# Side-chain edits in a nanobody modelled against an Erwinia Ig-like domain

The target was an Ig-like domain-containing protein from an unclassified Erwinia, and the sequence used may represent a single domain of it. The site consisted mainly of loops, with a small contribution from one strand.

Target sequence: QVDDLEVAADGLSITGTGEPGASITVRDADGNVISLPGTVVGEDGNFTVSLNIPQTNGETLSVTQTDEAGNPSDPATVDAGDTTPPAQVDDLEVAADGLSITG

Starting nanobody (VHH) sequence: QVQLVESGGGSVQAGGSLRLSCAASGVIDNIYSMGWFRQAPGKQREFVAAIDVKKRRPYYADSVKGRFTITRDNAKNTMYLQMDSLKPEDTAVYYCNANVQYEDGEAEFYWGQGTQVTVSS

A model of the two together, with the target as the first chain:
């Protein structure tokens, strides 16, 4: 139901589009809600939702929008970014396993 | 319900240290994570650090990594933020946060009252 999902490089927000007035909920791969409350899709159809824990290891996240009557959408998924190169720490086995990243 | 009480804020010179505390009480068994956010005048609230309670895994914003350490005392249900090598840009009101997950899939977020940290050059 939501669309155009993109996880910020720092893993602390998600942008996307949805139904104006709907509330946004993000769940991590374990099903726990990680979105800060109060995010509503704007009148232009855009939203930015903040997360309470960074998601920077390629995790698959689930995003739903819920209208004012309480009807949730089917979830859309987005993968957290591959923004954490191993240059800062000594034993990371994180590989950049995304294809190409434009930009 | 969960109550969060912050303490430990204050004023220090750049390069100094402070330790913030956040004591949690009430119905605390369902806390999934706890963390710290901060807000400087005229800026948006930003993430500082968090800890996943069950996995005991800490997370840090890039701006504080290596200088701040988050820990939790499970017996006292108290989270700490040790802040070392403080810089003037760390000046802000720091808010403690708890993310509570319920069995029905709902979540609730609780916030402390905030504690001021001022770092002068």
């Amino acid at each position: 139901q939501v669309d155009d999902l993109e996880v910020a490089a720092d893993g602390l927000s998600i942008t996307g589009t949805g139904e104006p007035g709907a509330s946004i909920t993000v769940r991590d791969a374990d099903g726990n809600v990680i979105s800060l409350p109060g995010t509503v899709v704007g009148e232009d159809g855009n939203f930015t939702v903040s997360l309470n824990i960074p998601q920077t290891n390629g995790e698959t996240l689930s995003v739903t929008q819920t209208d004012e009557a309480g009807n949730p959408s089917d979830p859309a998924t987005v993968d957290a970014g591959d923004t954490t190169p191993p240059a800062q720490v000594d034993d990371l086995e994180v590989a950049a396993d995304g294809l190409s990243i434009t930009g | 319900q969960v109550q969060l009480v912050e303490s430990g804020g204050g004023s220090v010179q750049a390069g100094g240290s402070l330790r913030l505390s956040c004591a949690a009480s009430g119905v605390i068994d369902n806390i999934y994570s706890m963390g710290w956010f901060r807000q400087a005048p005229g800026k948006q609230r930003e993430f500082v650090a968090a800890i996943d309670v069950k996995k005991r895994r800490p997370y840090y914003a890039d701006s504080v990594k290596g200088r701040f350490t988050i820990t939790r005392d499970n017996a006292k249900n108290t989270m700490y933020l040790q802040m070392d090598s403080l810089k003037p840009e760390d000046t802000a009101v720091y808010y403690c946060n708890a993310n509570v997950q319920y069995e029905d899939g709902e979540a609730e977020f609780y916030w402390g009252q905030g504690t001021q940290v001022t770092v002068s050059s």

The site took in target L12, strand residue R27, D28, the stretch from G31 to P37, and N52 to P54. Both chains were numbered sequentially, without an antibody numbering scheme. Every structure and every effect on binding was computed, and none was measured. Each step edited the best design so far, called the parent, and was compared with it.

## 1. Y32F, Q101Y and F109Y

Together, Y32F, Q101Y and F109Y were predicted to weaken binding greatly. In the parent, binder Y32 (CDR1) hydrogen-bonded to target D28 and rested against target N32. In CDR3, Q101 lay against target N32 and V33 and hydrogen-bonded to the V33 backbone, while F109 covered target S35, L36, P37 and N52. The variant could not be placed reliably, leaving its contacts and the responsible edit unknown. The parent was kept.

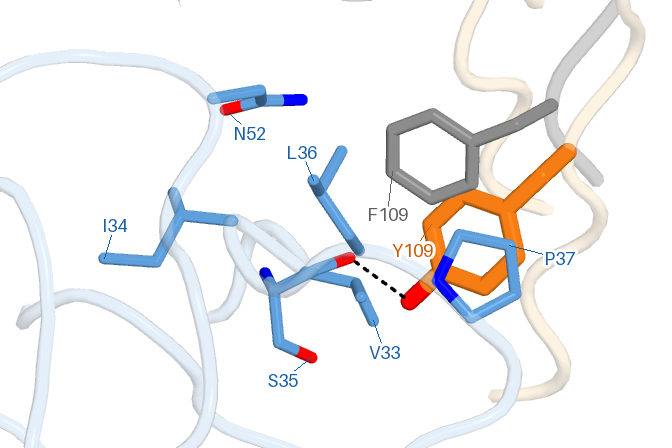
F109Y beside target S35, L36, P37 and N52, with the old side chain gray, the new one orange and target residues blue. These views use one predicted model apiece and draw its polar contacts as dashes; only those that persist from model to model count as bonds in the text.

## 2. F109I

F109I alone was strongly disfavored by the calculation. No dependable pose replaced the one in which the phenyl ring spanned target S35 to P37 and N52. Isoleucine is also hydrophobic, but smaller and branched near the backbone, so this patch probably needed the ring's broad, flat face. The edit was dropped.

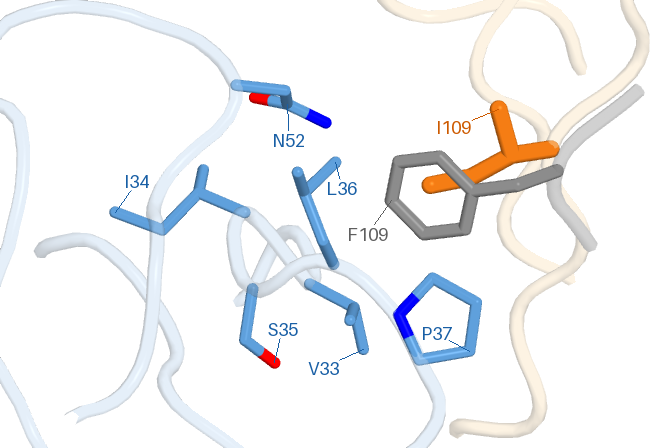
F109I with target S35, L36, P37 and N52.

## 3. Y32N, Y59S and F109W

Predicted binding was far weaker with Y32N, Y59S and F109W. The edits removed the binder's rings at position 32 and at position 59 (CDR2), where tyrosine had rested on target I53 and P54, and enlarged the ring at 109. Lost packing or crowding could have contributed, but the pose was too uncertain to tell. None was retained.

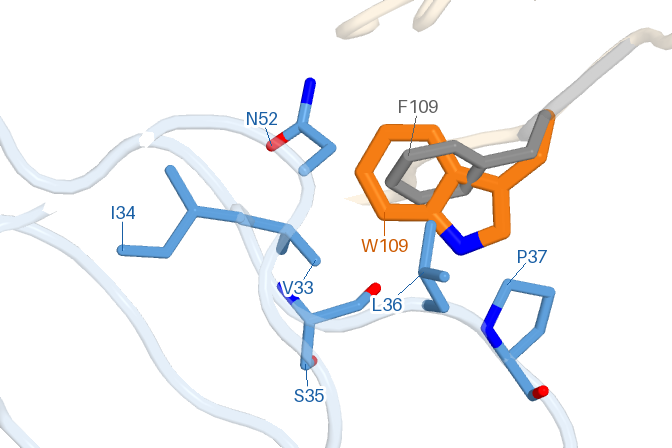
F109W near target S35 to P37 and N52, with the variant overlaid on the parent's pose.

## 4. N97D, G105Q and F109L

The CDR3 edits N97D, G105Q and F109L were predicted to destabilize the complex severely. Binder N97 had only grazed target N52, and the backbone of binder G105 had hydrogen-bonded to target R27. The variant added a charge near the interface, restricted a flexible glycine and lost the ring at 109. It had no credible pose and was discarded.

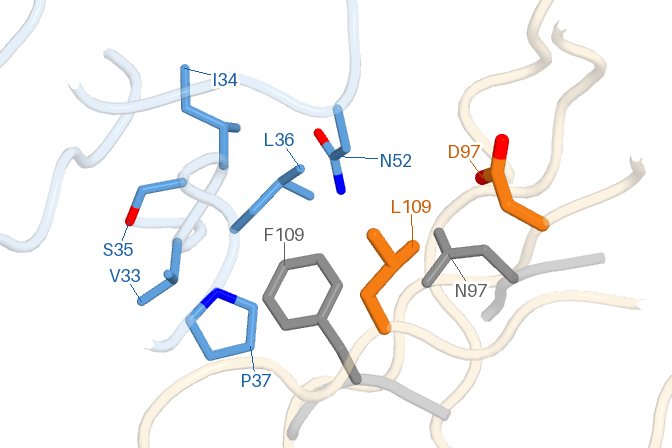
F109L and N97D with target S35, L36, P37 and N52.

## 5. Y32F

On its own, Y32F was predicted to strengthen binding. Removing the hydroxyl cost the hydrogen bond to target D28, but the ring stayed against target N32 and now also met target I53. Binder framework residue F47 gained contact with target N52. Nonpolar packing thus appeared more valuable here than the hydrogen bond, and the loss in step 1 probably involved the other edits. This variant became the parent.

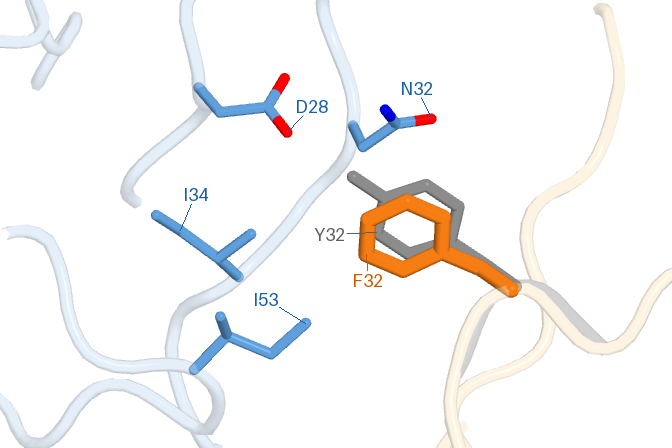
Y32F among target D28, N32, I34 and I53.

## 6. F32L

F32L was predicted to impair binding severely. Binder F32 had touched both target N32 and I53, whereas the leucine variant found no reliable placement. Since tyrosine and phenylalanine both supported a modelled complex, the reach and flatness of a six-membered ring seemed to matter beyond hydrophobicity. F32 stayed.

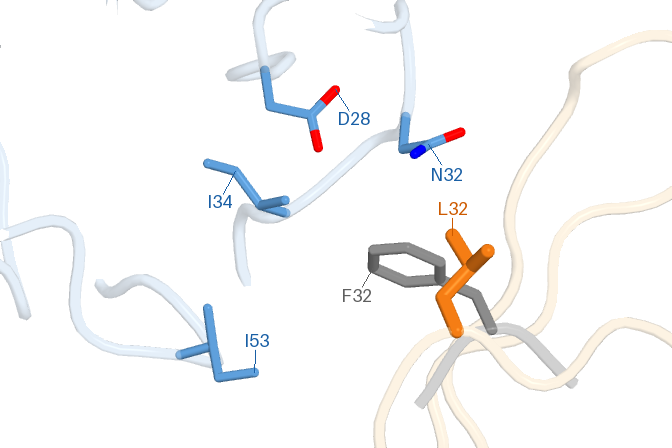
F32L among target D28, N32, I34 and I53.

## 7. Y59T and G105T

The calculation strongly disfavored the pair Y59T and G105T. Threonine offered much less surface than binder Y59 had presented to target I53 and P54. At binder position 105, its branched side chain may have disturbed the backbone geometry that served target R27. With no trustworthy pose, neither explanation could be singled out, and the parent stood.

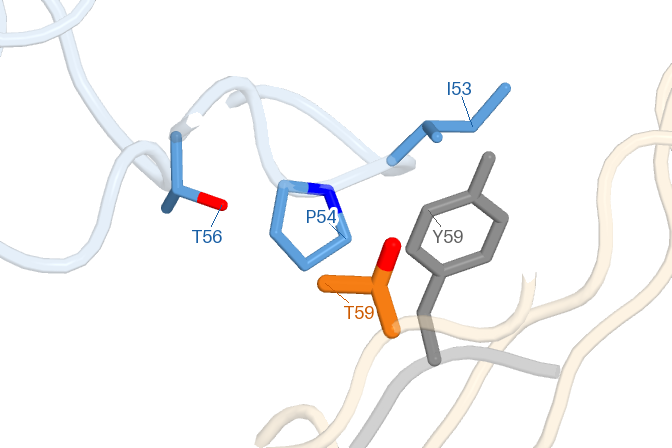
Y59T beside target I53, P54 and T56.

## 8. F32L, Y59T and A107L

Combining F32L, Y59T and A107L made predicted binding much weaker. Both binder rings that had met target I53 were gone, and leucine replaced the small CDR3 alanine lying against target V33. The pose was unresolved. F32L had been damaging by itself, so little could be learned about the other edits, and all were dropped.

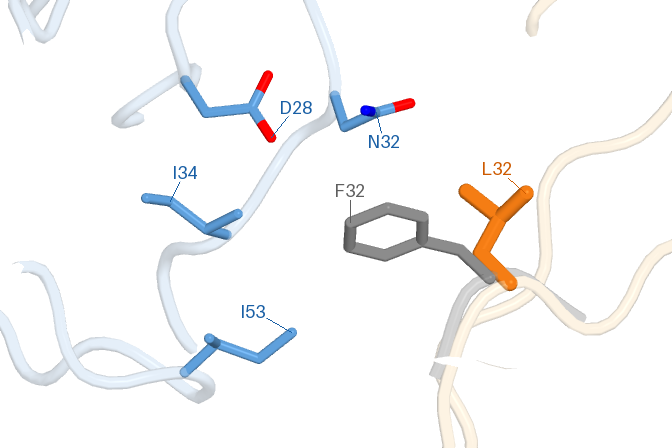
F32L near target N32 and I53, with the variant superimposed on the parent's pose.

## 9. N99H and A107D

N99H with A107D was predicted to weaken binding sharply. The amide of binder N99 (CDR3) had hydrogen-bonded to the target V33 backbone and to target N52, an arrangement that histidine might not reproduce. Aspartate at binder position 107 introduced a charge where alanine had met the nonpolar V33. Either could explain the lack of a settled pose, and neither was kept.

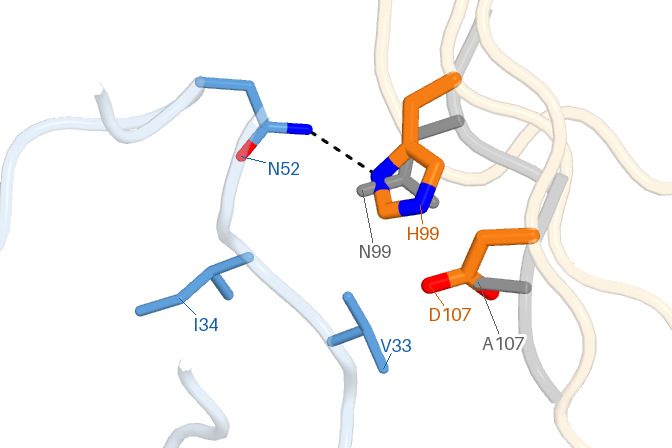
N99H and A107D with target V33, I34 and N52.

## 10. F32W, Y59L and F109I

A large destabilization of the complex was predicted for F32W, Y59L and F109I. The binder rings facing target N32 and I53, I53 and P54, and the S35 to P37 stretch were all replaced, and no convincing pose emerged. F109I had already been harmful alone, so tryptophan at 32 and leucine at 59 could not be judged separately. The parent was unchanged.

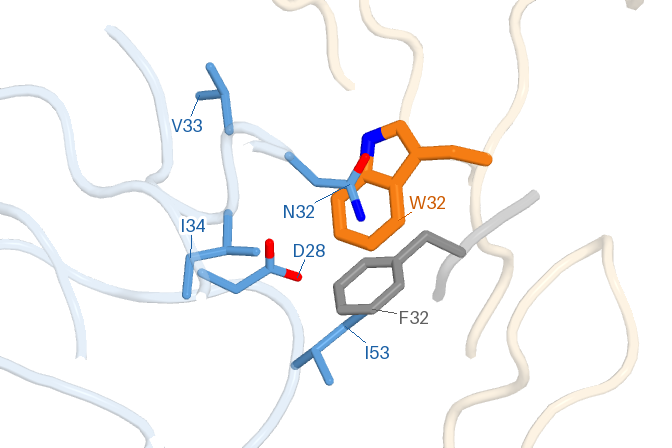
F32W beside target D28, N32, I34 and I53.

## 11. F32R, Y59E and F109T

F32R, Y59E and F109T were heavily disfavored by the calculation. Charged or polar side chains replaced binder rings that had covered target I53, P54, L36 and P37. Such groups are costly to bury against nonpolar surfaces, which may explain why the variant could not be positioned with confidence. It was set aside.

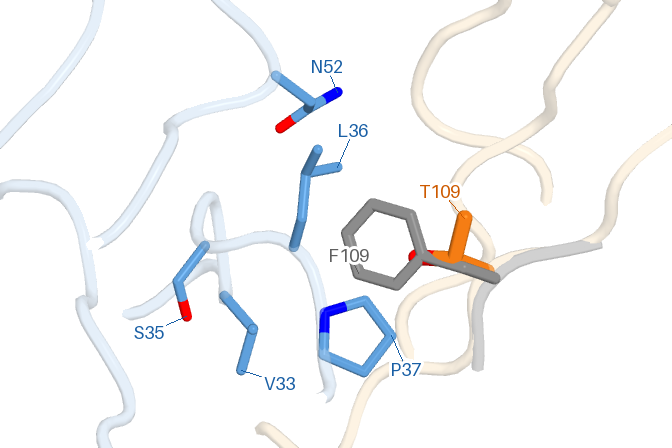
F109T near target S35 to P37 and N52, with the variant laid over the parent's pose.

## 12. F32L and N99L

With F32L and N99L, predicted binding fell steeply. A leucine side chain at binder position 99 could not hydrogen-bond to the target V33 backbone or N52, and the ring against target N32 and I53 was also lost. The pose was indeterminate, and F32L alone could have accounted for the result. Both edits were rejected.

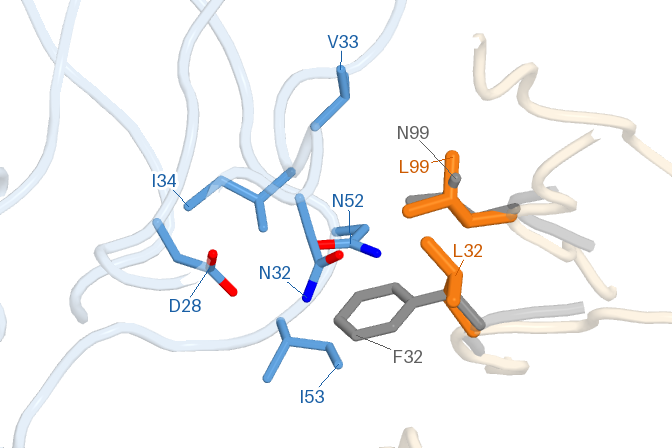
N99L and F32L with target N32, V33, N52 and I53.

## 13. S33Y, Y59L and F109Y

The set S33Y, Y59L and F109Y was predicted to impair binding greatly. Binder S33 (CDR1) had hydrogen-bonded to target N52 and touched I53, where tyrosine might have been too bulky. The binder also lost its ring against target P54 and gained a hydroxyl on the ring facing L36 and P37. No reliable pose was available to separate these effects, and the parent remained.

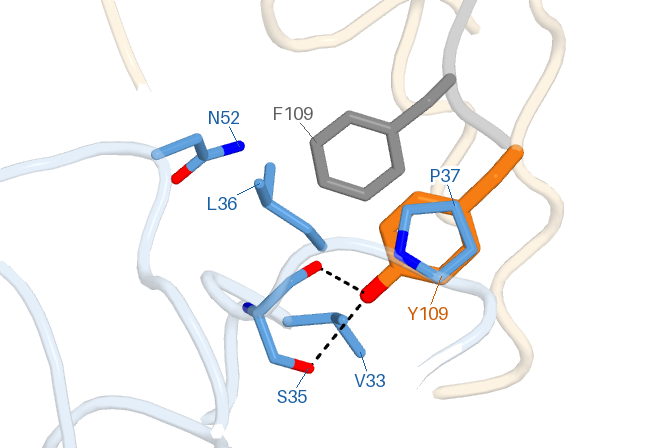
F109Y beside target S35, L36, P37 and N52.

## 14. Y59H, G105N and F109V

Predicted binding was much weaker after Y59H, G105N and F109V. Histidine offered target I53 and P54 a smaller, more polar ring, and asparagine replaced the glycine that bonded to target R27. Valine at 109 plausibly shared the shortcoming of isoleucine over target S35 to P37, although it was not tested alone. The variant lacked a dependable pose and was not kept.

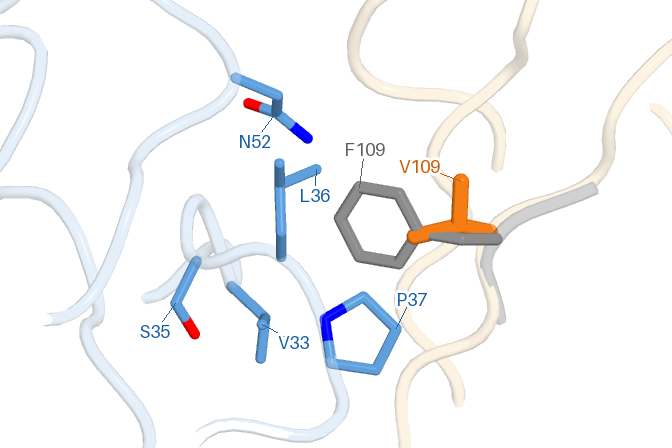
F109V beside target S35, L36, P37 and N52.

## 15. I28T and Q101N

I28T together with Q101N was predicted to stabilize the complex. Binder position 28 (CDR1) made no consistent target contact before or after. Binder N101 preserved the glutamine's contacts with target N32 and V33, including the backbone hydrogen bond. Elsewhere, binder F32 reached target I34 and N99 settled against target N52, while F47 lost its contact with N52. The shorter amide may have allowed a closer fit, but neither edit was isolated. Both were carried forward.

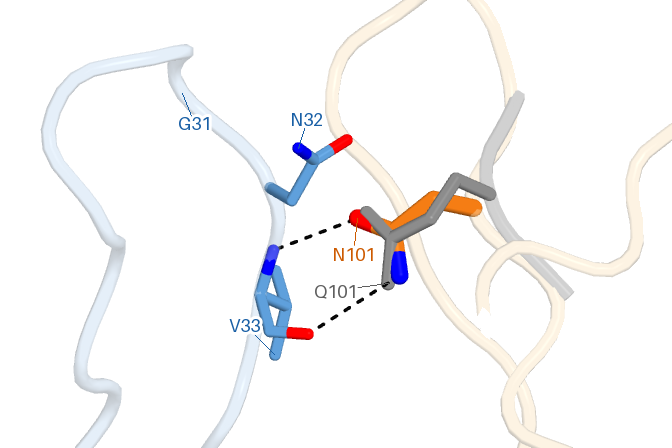
Q101N with target G31, N32 and V33.

## 16. R57K and E108D

R57K and E108D left predicted binding essentially unchanged. Lysine at binder position 57 (CDR2) brushed target N57, as arginine had, and neither acidic residue at binder position 108 (CDR3) engaged the target consistently. The result was in keeping with charge-preserving edits at the margin of the interface. The parent was retained.

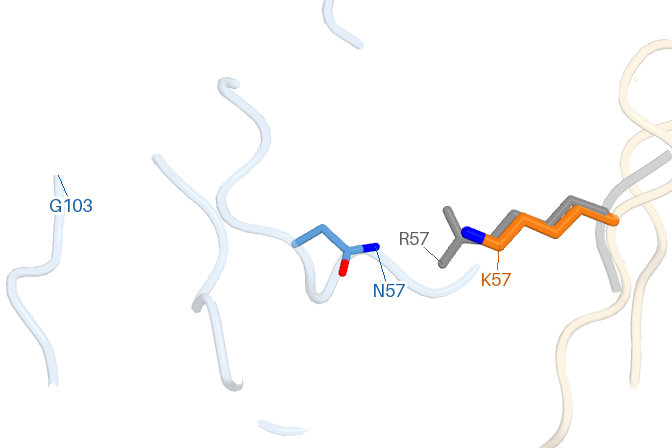
R57K near target N57 and G103.

## 17. S33L and A50N

The calculation strongly disfavored S33L combined with A50N. Leucine removed the binder hydroxyl that had bonded to target N52, and asparagine enlarged a CDR2 alanine that only skimmed target N52 and I53. Crowding or the lost hydrogen bond might have been responsible, but the pose was too doubtful to show which. Neither edit was adopted.

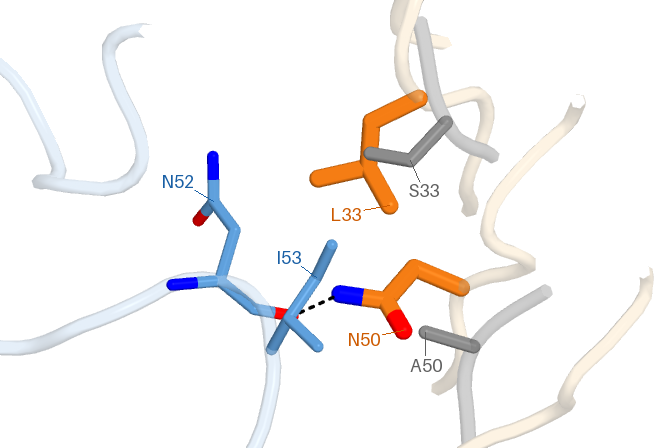
S33L and A50N beside target N52 and I53.

## 18. D52T, R56G and R57K

The CDR2 edits D52T, R56G and R57K were predicted to improve binding. Binder T52 lightly touched target I53, whereas the aspartate had made no lasting contact. Binder position 56 still did not engage the target, and position 57 lost its slight contact with target N57. Binder F47 regained target N52, while F32 lost target I34 and S33 lost its packing against target I53. These shifts did not clearly explain the gain, although removing a charge near I53 or loosening the loop with glycine may have helped. All three edits entered the parent.

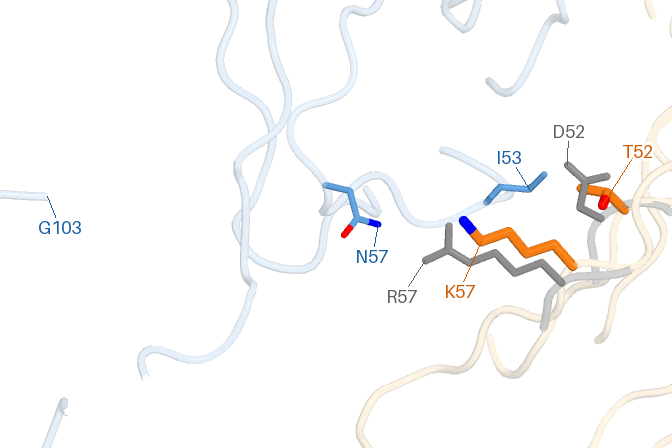
D52T and R57K with target I53, N57 and G103.

## 19. Y59R and N99F

Y59R and N99F were predicted to weaken binding markedly. Arginine brought a charge where binder Y59 had covered target I53 and P54. Phenylalanine replaced an amide that had fitted against target N52 and hydrogen-bonded to both that residue and the V33 backbone. Either mismatch could have explained the absence of a reliable pose, and the parent was kept.

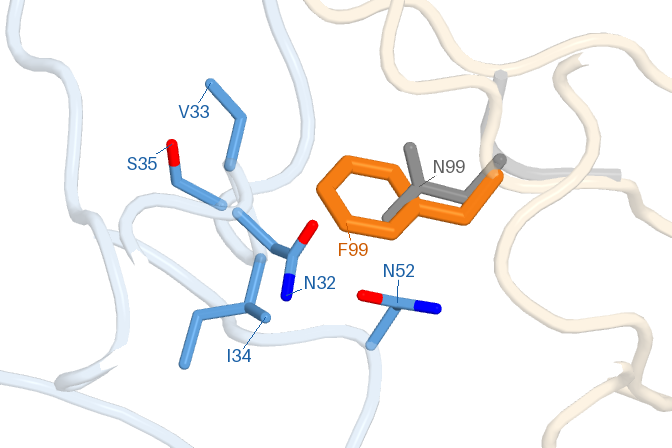
N99F near target V33, I34 and N52, with the variant overlaid on the parent's pose.

## The final design and the target's preferences

The best design came from step 18 and carried I28T, Y32F, D52T, R56G, R57K and Q101N. Its predicted binding was far stronger than that of the starting nanobody, and its interface was modelled with moderate confidence.

Final nanobody sequence: QVQLVESGGGSVQAGGSLRLSCAASGVTDNIFSMGWFRQAPGKQREFVAAITVKKGKPYYADSVKGRFTITRDNAKNTMYLQMDSLKPEDTAVYYCNANVNYEDGEAEFYWGQGTQVTVSS

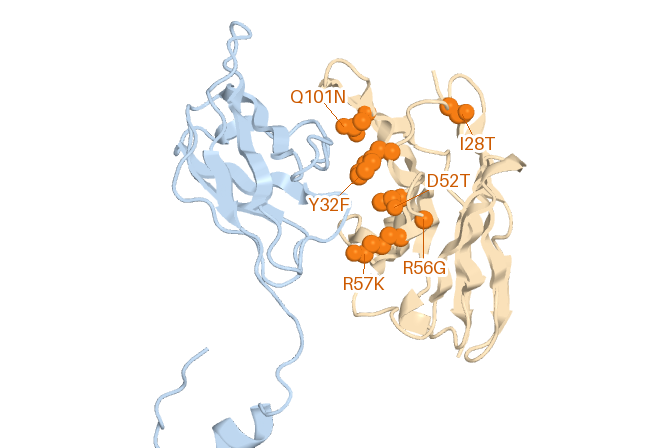
The whole final complex, with the target pale blue, the binder pale orange and side chains that differ from the start as orange spheres.

The predictions favored aromatic rings over the target's loops. The clearest evidence, from single edits, supported binder F32 against target N32 and I53, and binder F109 across target S35, L36, P37 and N52. Binder Y59 covered target I53 and P54, though it was only ever edited in combination. The unedited framework rings also contributed contacts, F37 with target L36 and N52, and F47 with target L12, N52 and P54.

Around these rings, the favored designs held compact residues. Binder S33 and N99 hydrogen-bonded to target N52, the amides N99 and N101 to the target V33 backbone, and the G105 backbone to target R27, while A107 lay against target V33. Support for these choices was less direct, because they were changed only alongside other positions.

Above all, the predictions argued against aliphatic replacements for the rings at binder positions 32 and 109. More tentatively, they disfavored charges against the target's nonpolar residues, loss of the ring at 59, and larger side chains at 33, 99, 105 and 107. Peripheral binder positions such as 28, 52, 56 and 57 appeared the most open to change.